Biochemist: The target is leucine-rich repeat-containing protein 51 from teleost fish, or possibly one domain of it: MYGAPVDLSFKCLSSMTDALTEEPNQGLRPLKRNAEKKFCSRSLRLNNNIITDLSGFNDMVSAFLSEPSQLAWVDLSFNDISHIDPVLVELKELRVLYLHGNSICNLSEVDKLGALPFLHTLTLHGNTMENEGSNRGYVIAALPHLKKLDFSAVTRQERIMAQVWHRHGNLGKNTRKNQDN

The starting design is a 64-residue minibinder: PSLPERLVAELEAFAAENDLDAQYRFVYGKIREYEGKDADAVAALNKLVAVLHELNIKRVLGEN

Folding the sequences together gives this model.
Amino acid sequence: MYGAPVDLSFKCLSSMTDALTEEPNQGLRPLKRNAEKKFCSRSLRLNNNIITDLSGFNDMVSAFLSEPSQLAWVDLSFNDISHIDPVLVELKELRVLYLHGNSICNLSEVDKLGALPFLHTLTLHGNTMENEGSNRGYVIAALPHLKKLDFSAVTRQERIMAQVWHRHGNLGKNTRKNQDN
Amino acid sequence: PSLPERLVAELEAFAAENDLDAQYRFVYGKIREYEGKDADAVAALNKLVAVLHELNIKRVLGEN
């Protein structure tokens, strides 16, 4: 039941509404449709567009997918997104979220993703908040079930260190790198 | 030719790689490198992302 991805990558989309007039890119497997012409898919590729926010995300997903609540893999990499919209937290089956190469600058945006029960793979590199090892530690602490961050497995040692760091909040004052360039 | 010769050589070495995480980092790193510079290279790299998706989809969805 894992249909081919709905691939809306590289379409110069500036909004979710723009996606409604596009046909998905041809992929490796044909997209199957239900009786309502909606795609039987659990993965959505929106990478390499110019999307700035997720206004209209629910409407777009409902227009394309036969079972929007089953969406498990969302690729939003290489867009101009600045906030992690709470609409993503409504995707209770979400397992993989790619946000690398966007404009997210507030590390606290990650806290919103903590409510997702099955999210195990996340990317955040190439945003302004990804500038030191303390950012990785923060994310690991905020997302206790995360298995992979930025295409690198979260180790047991990293998780232990992140929990200690988060609990005390200031272990990094003299030993942390804060070289922001 | 649609792909730079250097990229073709790197992709051949990449094909021997068995670490899917390393493969994802490579492909997306190259997309960042060629974006705005070589649209054909980026399009080919995006097709490689689709291949990685297929290789990893069963694990991602938690099915056997």

How does it sit?

Structural biologist: Every structure and outcome here is a prediction, with no measured affinity behind it. The binder lays helices 2 and 3 across the target's strands and neighbouring loops. On helix 2, Y24, R25 and Y28 gather around target F151, and D21 forms a salt bridge with target K148. Along helix 3, N46 meets target F10, H53 and V60 rest on target W73, and E54 pairs with target R29.

Biochemist: If we make D21Y/N46H/V60A in the binder, do we lose affinity?

Structural biologist: Yes, predicted affinity falls. No reliable pose emerges, so I can only infer from the old contacts. Tyrosine forfeits the salt bridge to target K148, histidine may not reproduce asparagine's hydrogen bonds to target S9, R45 and N47, and alanine offers less surface to target W73 and V96. Any could be responsible. The starting design remains the current lead.

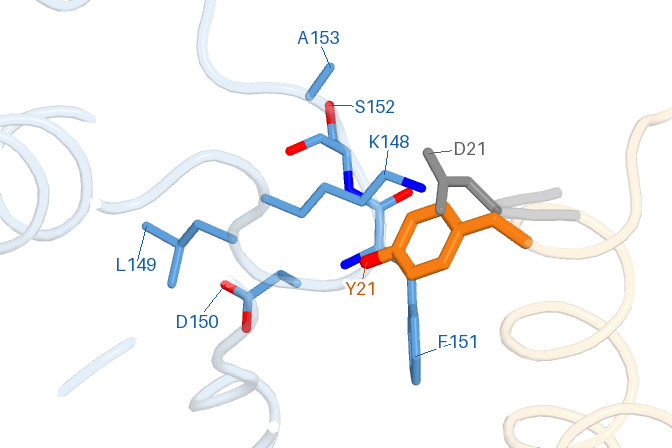
D21Y laid onto the earlier pose near target K148 and F151, with the old side chain gray, the new one orange and target residues blue. Here and below, any dashes link polar atoms that lie close in one sampled model; some don't hold up in repeat predictions, and the text doesn't count them.

Biochemist: Could L61E give the binder a tighter hold on the target?

Structural biologist: No, the predicted hold is looser, and we keep leucine. L61, late in helix 3, lies against target Y2 and R42. Glutamate might seem a partner for that arginine, but the variant has no dependable pose. The site probably values nonpolar packing over an opposite charge.

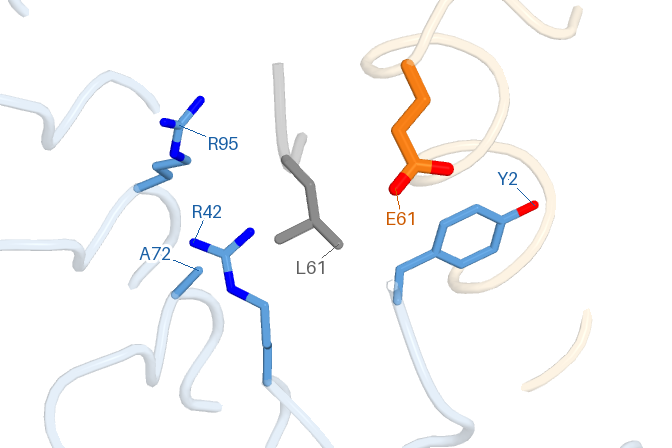
L61E laid onto the earlier pose near target Y2 and R42.

Biochemist: Which direction does binding move with R25L?

Structural biologist: Nowhere; predicted binding stays flat. Arginine and leucine both lean on target F151 from helix 2, suggesting that a hydrocarbon surface suffices and the charge is dispensable. The current lead keeps R25.

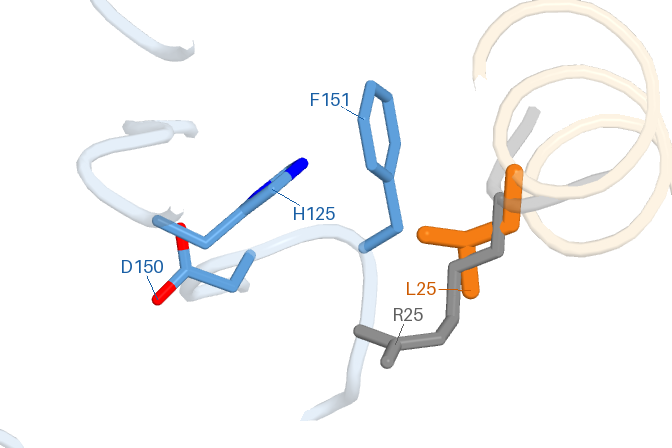
R25L beside target D150 and F151.

Biochemist: Does E54D/V60K bind more tightly or more loosely than the current lead?

Structural biologist: More loosely, by prediction, so neither is kept. With no trustworthy pose, the cause is uncertain. Aspartate is shorter than glutamate and may struggle to reach target R29 and L28, while lysine brings a charge to where valine met hydrophobic target W73 and V96.

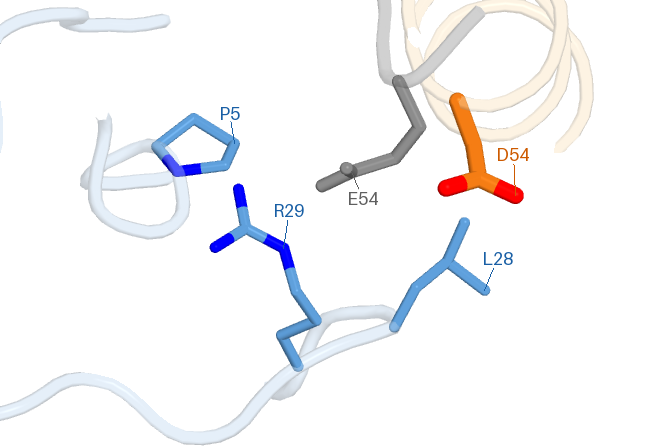
E54D laid onto the earlier pose near target L28 and R29.

Biochemist: If we make D21Q/L55K, does affinity drop?

Structural biologist: No, we gain predicted affinity, and this becomes the current lead. Q21 still lies against target K148 and F151 but loses the salt bridge. Position 55, on helix 3, makes no lasting target contact as leucine or lysine. The contacts don't explain the gain, and neither substitution can be credited alone.

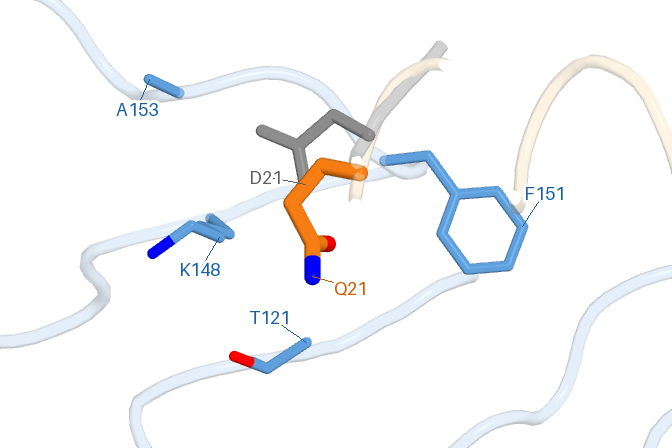
D21Q beside target K148 and F151.

Biochemist: Could R32E/I57L/L61F tighten the hold?

Structural biologist: No, the predicted hold is far looser, with no reliable pose, and all three are dropped. Binder R32 rested on target F78, I57 grazed target G3, R29 and W73, and L61 met target Y2 and R42. Reversing a charge beside an aromatic ring could hurt, as could reshaping either hydrophobic side chain; this step can't separate them.

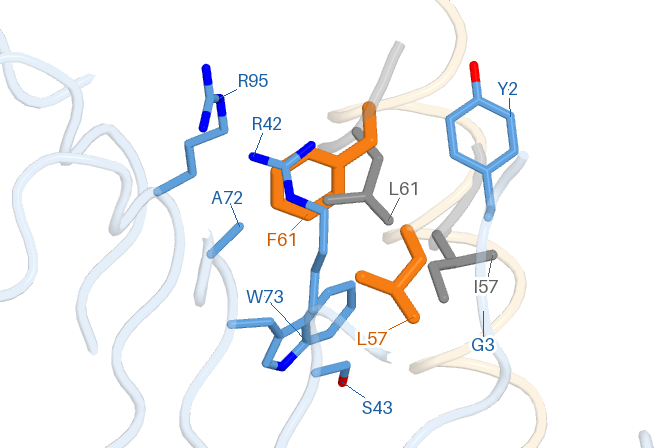
L61F and I57L laid onto the earlier pose near target Y2, R42 and W73.

Biochemist: Which way does binding move with Q21D/N46W/N56S?

Structural biologist: Upward, by a large predicted margin, giving a new current lead. D21 restores the salt bridge to target K148. W46 gives up asparagine's hydrogen bonds to target S9 and R45 and spreads over target F10, N48 and F78. On helix 3, N56 merely rested against target W73, whereas S56 also hydrogen-bonds to it and to target Y98.

The pose shifts too. Binder Y24 leaves target W73 and hydrogen-bonds to target Y98, while binder Y28 loses its contacts with target Y98 and D75. Binder H53 now bonds to that aspartate and lies against target R45. Perhaps the small serine lets the helix settle differently, but the three substitutions arrive together.

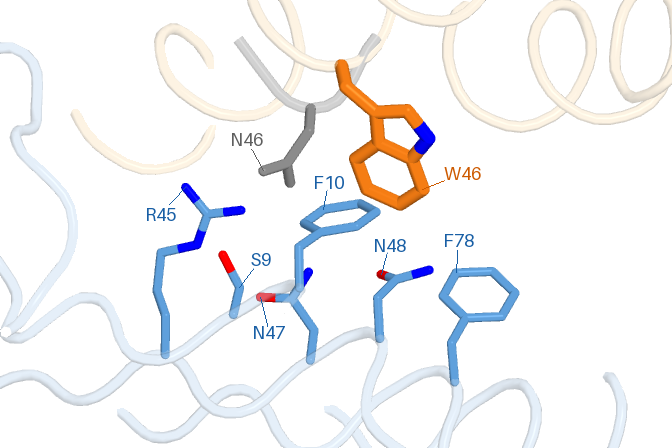
N46W beside target F10, N48 and F78.

Biochemist: Is V51K tighter or looser than the current lead?

Structural biologist: Neither; it is predicted to bind about as well. Valine only brushes target L28 from helix 3, and the longer lysine lies against it without evident benefit. This looks like a tolerant edge of the interface. V51 stays.

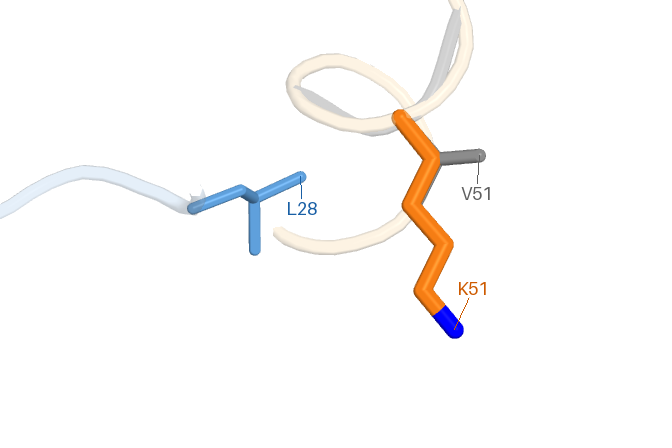
V51K beside target L28.

Biochemist: If we make A50G, do we lose affinity?

Structural biologist: No, predicted affinity is kept. Alanine and glycine both just graze target L28 and R45, so the methyl group seems to contribute little. Glycine generally makes helices less stable, though no cost shows here. We retain A50.

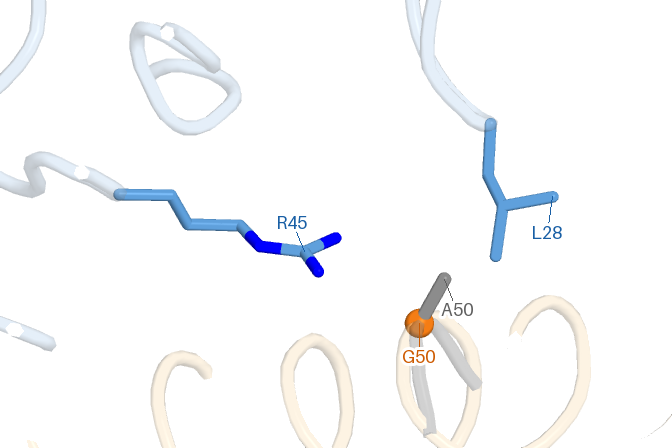
A50G near target L28 and R45.

Biochemist: Could W46N give a tighter hold?

Structural biologist: Yes, a tighter predicted hold, and it becomes the current lead. Asparagine keeps the contact with target F10 and gives up target N48 and F78. Elsewhere, binder Y28 gains a hydrogen bond to target H100, binder I57 and K58 leave target Y2, and K58 settles against target R29 despite their like charges.

This reversal isolates position 46: with D21 and S56 present, asparagine is favored over tryptophan, so the earlier gain probably came from one or both of those. The bulky ring may have hindered seating even while touching more of the target.

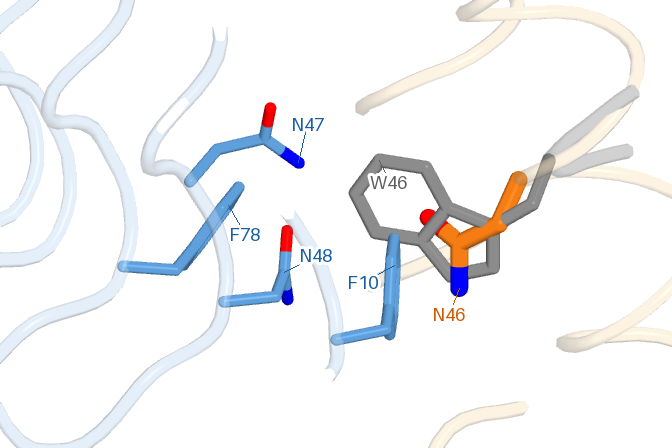
W46N beside target F10, N48 and F78.

Biochemist: Where does binding go with H53Y/S56P/I57D?

Structural biologist: Steeply downward in the prediction, with no credible pose, so the current lead stands. Binder H53 nestled among target R45, W73 and Y98 and bonded to target D75; tyrosine may be too large there. Proline removes serine's hydrogen-bonding hydroxyl and tends to disrupt helices. Aspartate puts a charge where I57 lay against target P5, S43 and W73. Each is a plausible cause.

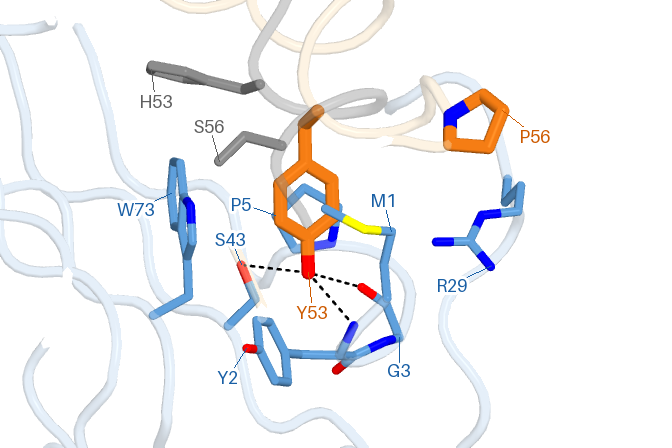
H53Y and S56P laid onto the earlier pose near target P5, S43 and W73.

Biochemist: Does A50D/V60T bind more tightly or more loosely?

Structural biologist: More loosely, as modelled, and we keep neither. D50 forms a salt bridge with target R45 but also approaches negatively charged target D7. T60 keeps valine's contacts with target R95 and V96 and adds target W73, bringing a hydroxyl to a largely hydrophobic patch. The bond from binder Y28 to target H100 disappears as well. Repulsion or a poorly accommodated polar group could outweigh the new salt bridge.

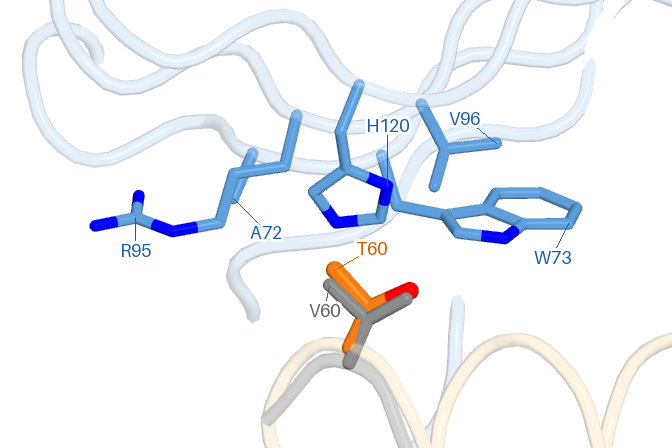
V60T beside target W73, R95 and V96.

Biochemist: If we make Y24V/Y28I, do we lose affinity?

Structural biologist: Yes, predicted affinity falls sharply, so both tyrosines stay. V24 still touches target F151 but loses the packing and hydrogen bond with target Y98. I28 keeps target F78, H100 and F151 as neighbours but cannot hydrogen-bond to the histidine. New contacts from binder R32 and H53 don't make up for it. I infer that this aromatic patch needs rings or hydroxyls, though the two positions' shares are unknown.

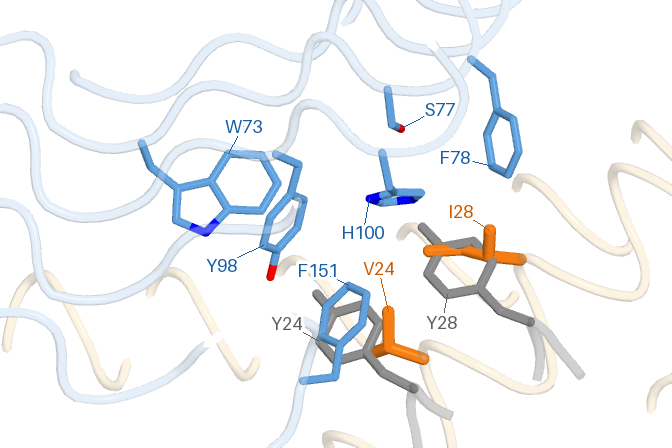
Y28I and Y24V among target F78, Y98, H100 and F151.

Biochemist: Could L61Q tighten the hold?

Structural biologist: No, the predicted hold is much looser, and leucine stays. Glutamine touches target Y2 instead of R42, while binder Y28 loses its bond to target H100 and binder K58 leaves target R29. Since glutamate also scored poorly here, polarity seems to be a problem even without charge. Phenylalanine appeared only alongside other substitutions, so whether another hydrophobic shape would serve remains open.

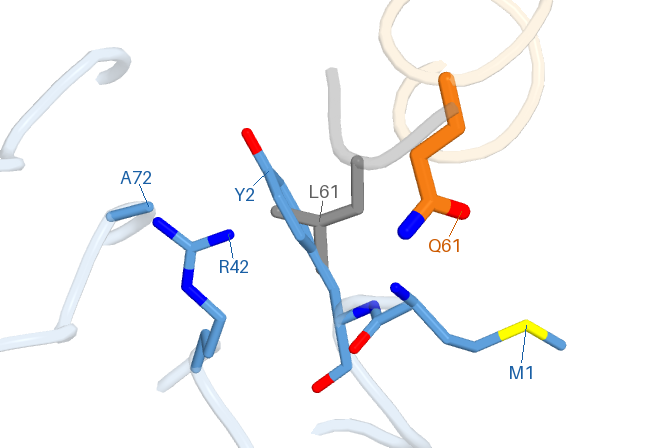
L61Q near target Y2 and R42.

Biochemist: Which direction does binding move with E63Q?

Structural biologist: Predicted binding stays level. In the binder's tail, E63 touches target Y2 and forms a salt bridge with target R29; glutamine holds neither contact. Binder I57 and K58 move onto target Y2, which may compensate, or the exposed salt bridge may simply be worth little. E63 is retained.

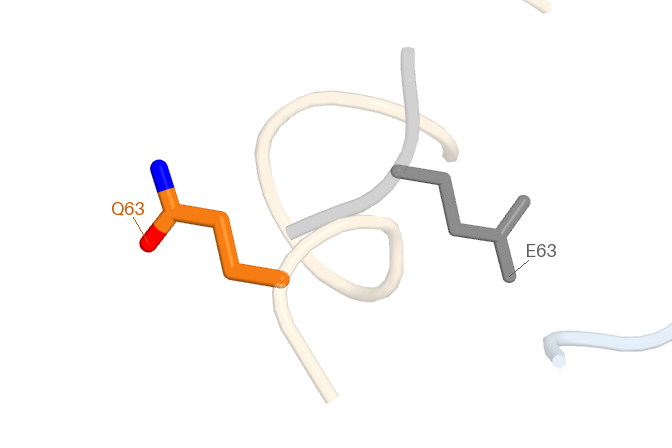
E63Q with the old binder laid onto the new pose, where no target residue is close enough to be drawn.

Biochemist: Which design comes out best overall?

Structural biologist: The one from the W46N step: PSLPERLVAELEAFAAENDLDAQYRFVYGKIREYEGKDADAVAALNKLVAVLHEKSIKRVLGEN

With positions 21 and 46 back to their original residues, it differs from the start only by L55K/N56S. Its predicted binding is far better, and its interface is modelled with confidence.

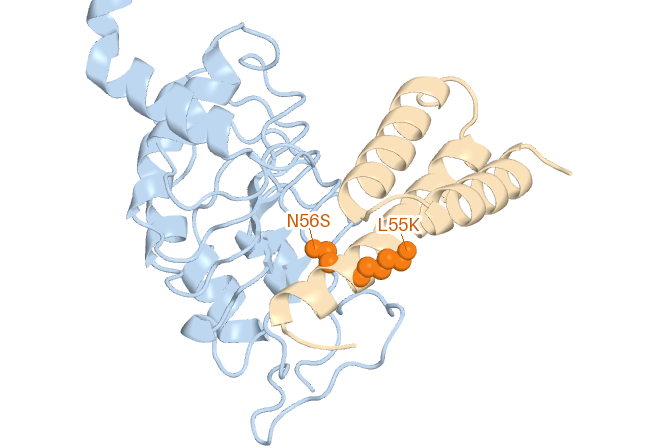
The whole final complex, with the target pale blue, the binder pale orange and the side chains that differ from the start as orange spheres.

Biochemist: So what does this target want from a binder?

Structural biologist: The predictions favor two helices covering its aromatic residues, with hydrogen bonds set among the packing. On helix 2, they favor tyrosines at 24 and 28, against target F78, Y98, H100 and F151. D21 pairs with target K148, though that bridge's value is never isolated.

On helix 3, they favor a small hydroxyl at 56 for target W73 and Y98, histidine at 53 for target D75, glutamate at 54 for target R29, and hydrophobic side chains at 57 and 60, although all those preferences rest on combined substitutions. Single substitutions support leucine at 61 and asparagine over tryptophan at 46. Binder positions 25, 50, 51 and 63 each tolerate a change without predicted gain.

They disfavor polar residues at 61 and replacing both tyrosines with aliphatic side chains, and, less certainly, proline at 56, aspartate at 50 or 57, and small or polar replacements at 60. An extra contact or salt bridge is not enough in itself to improve predicted binding.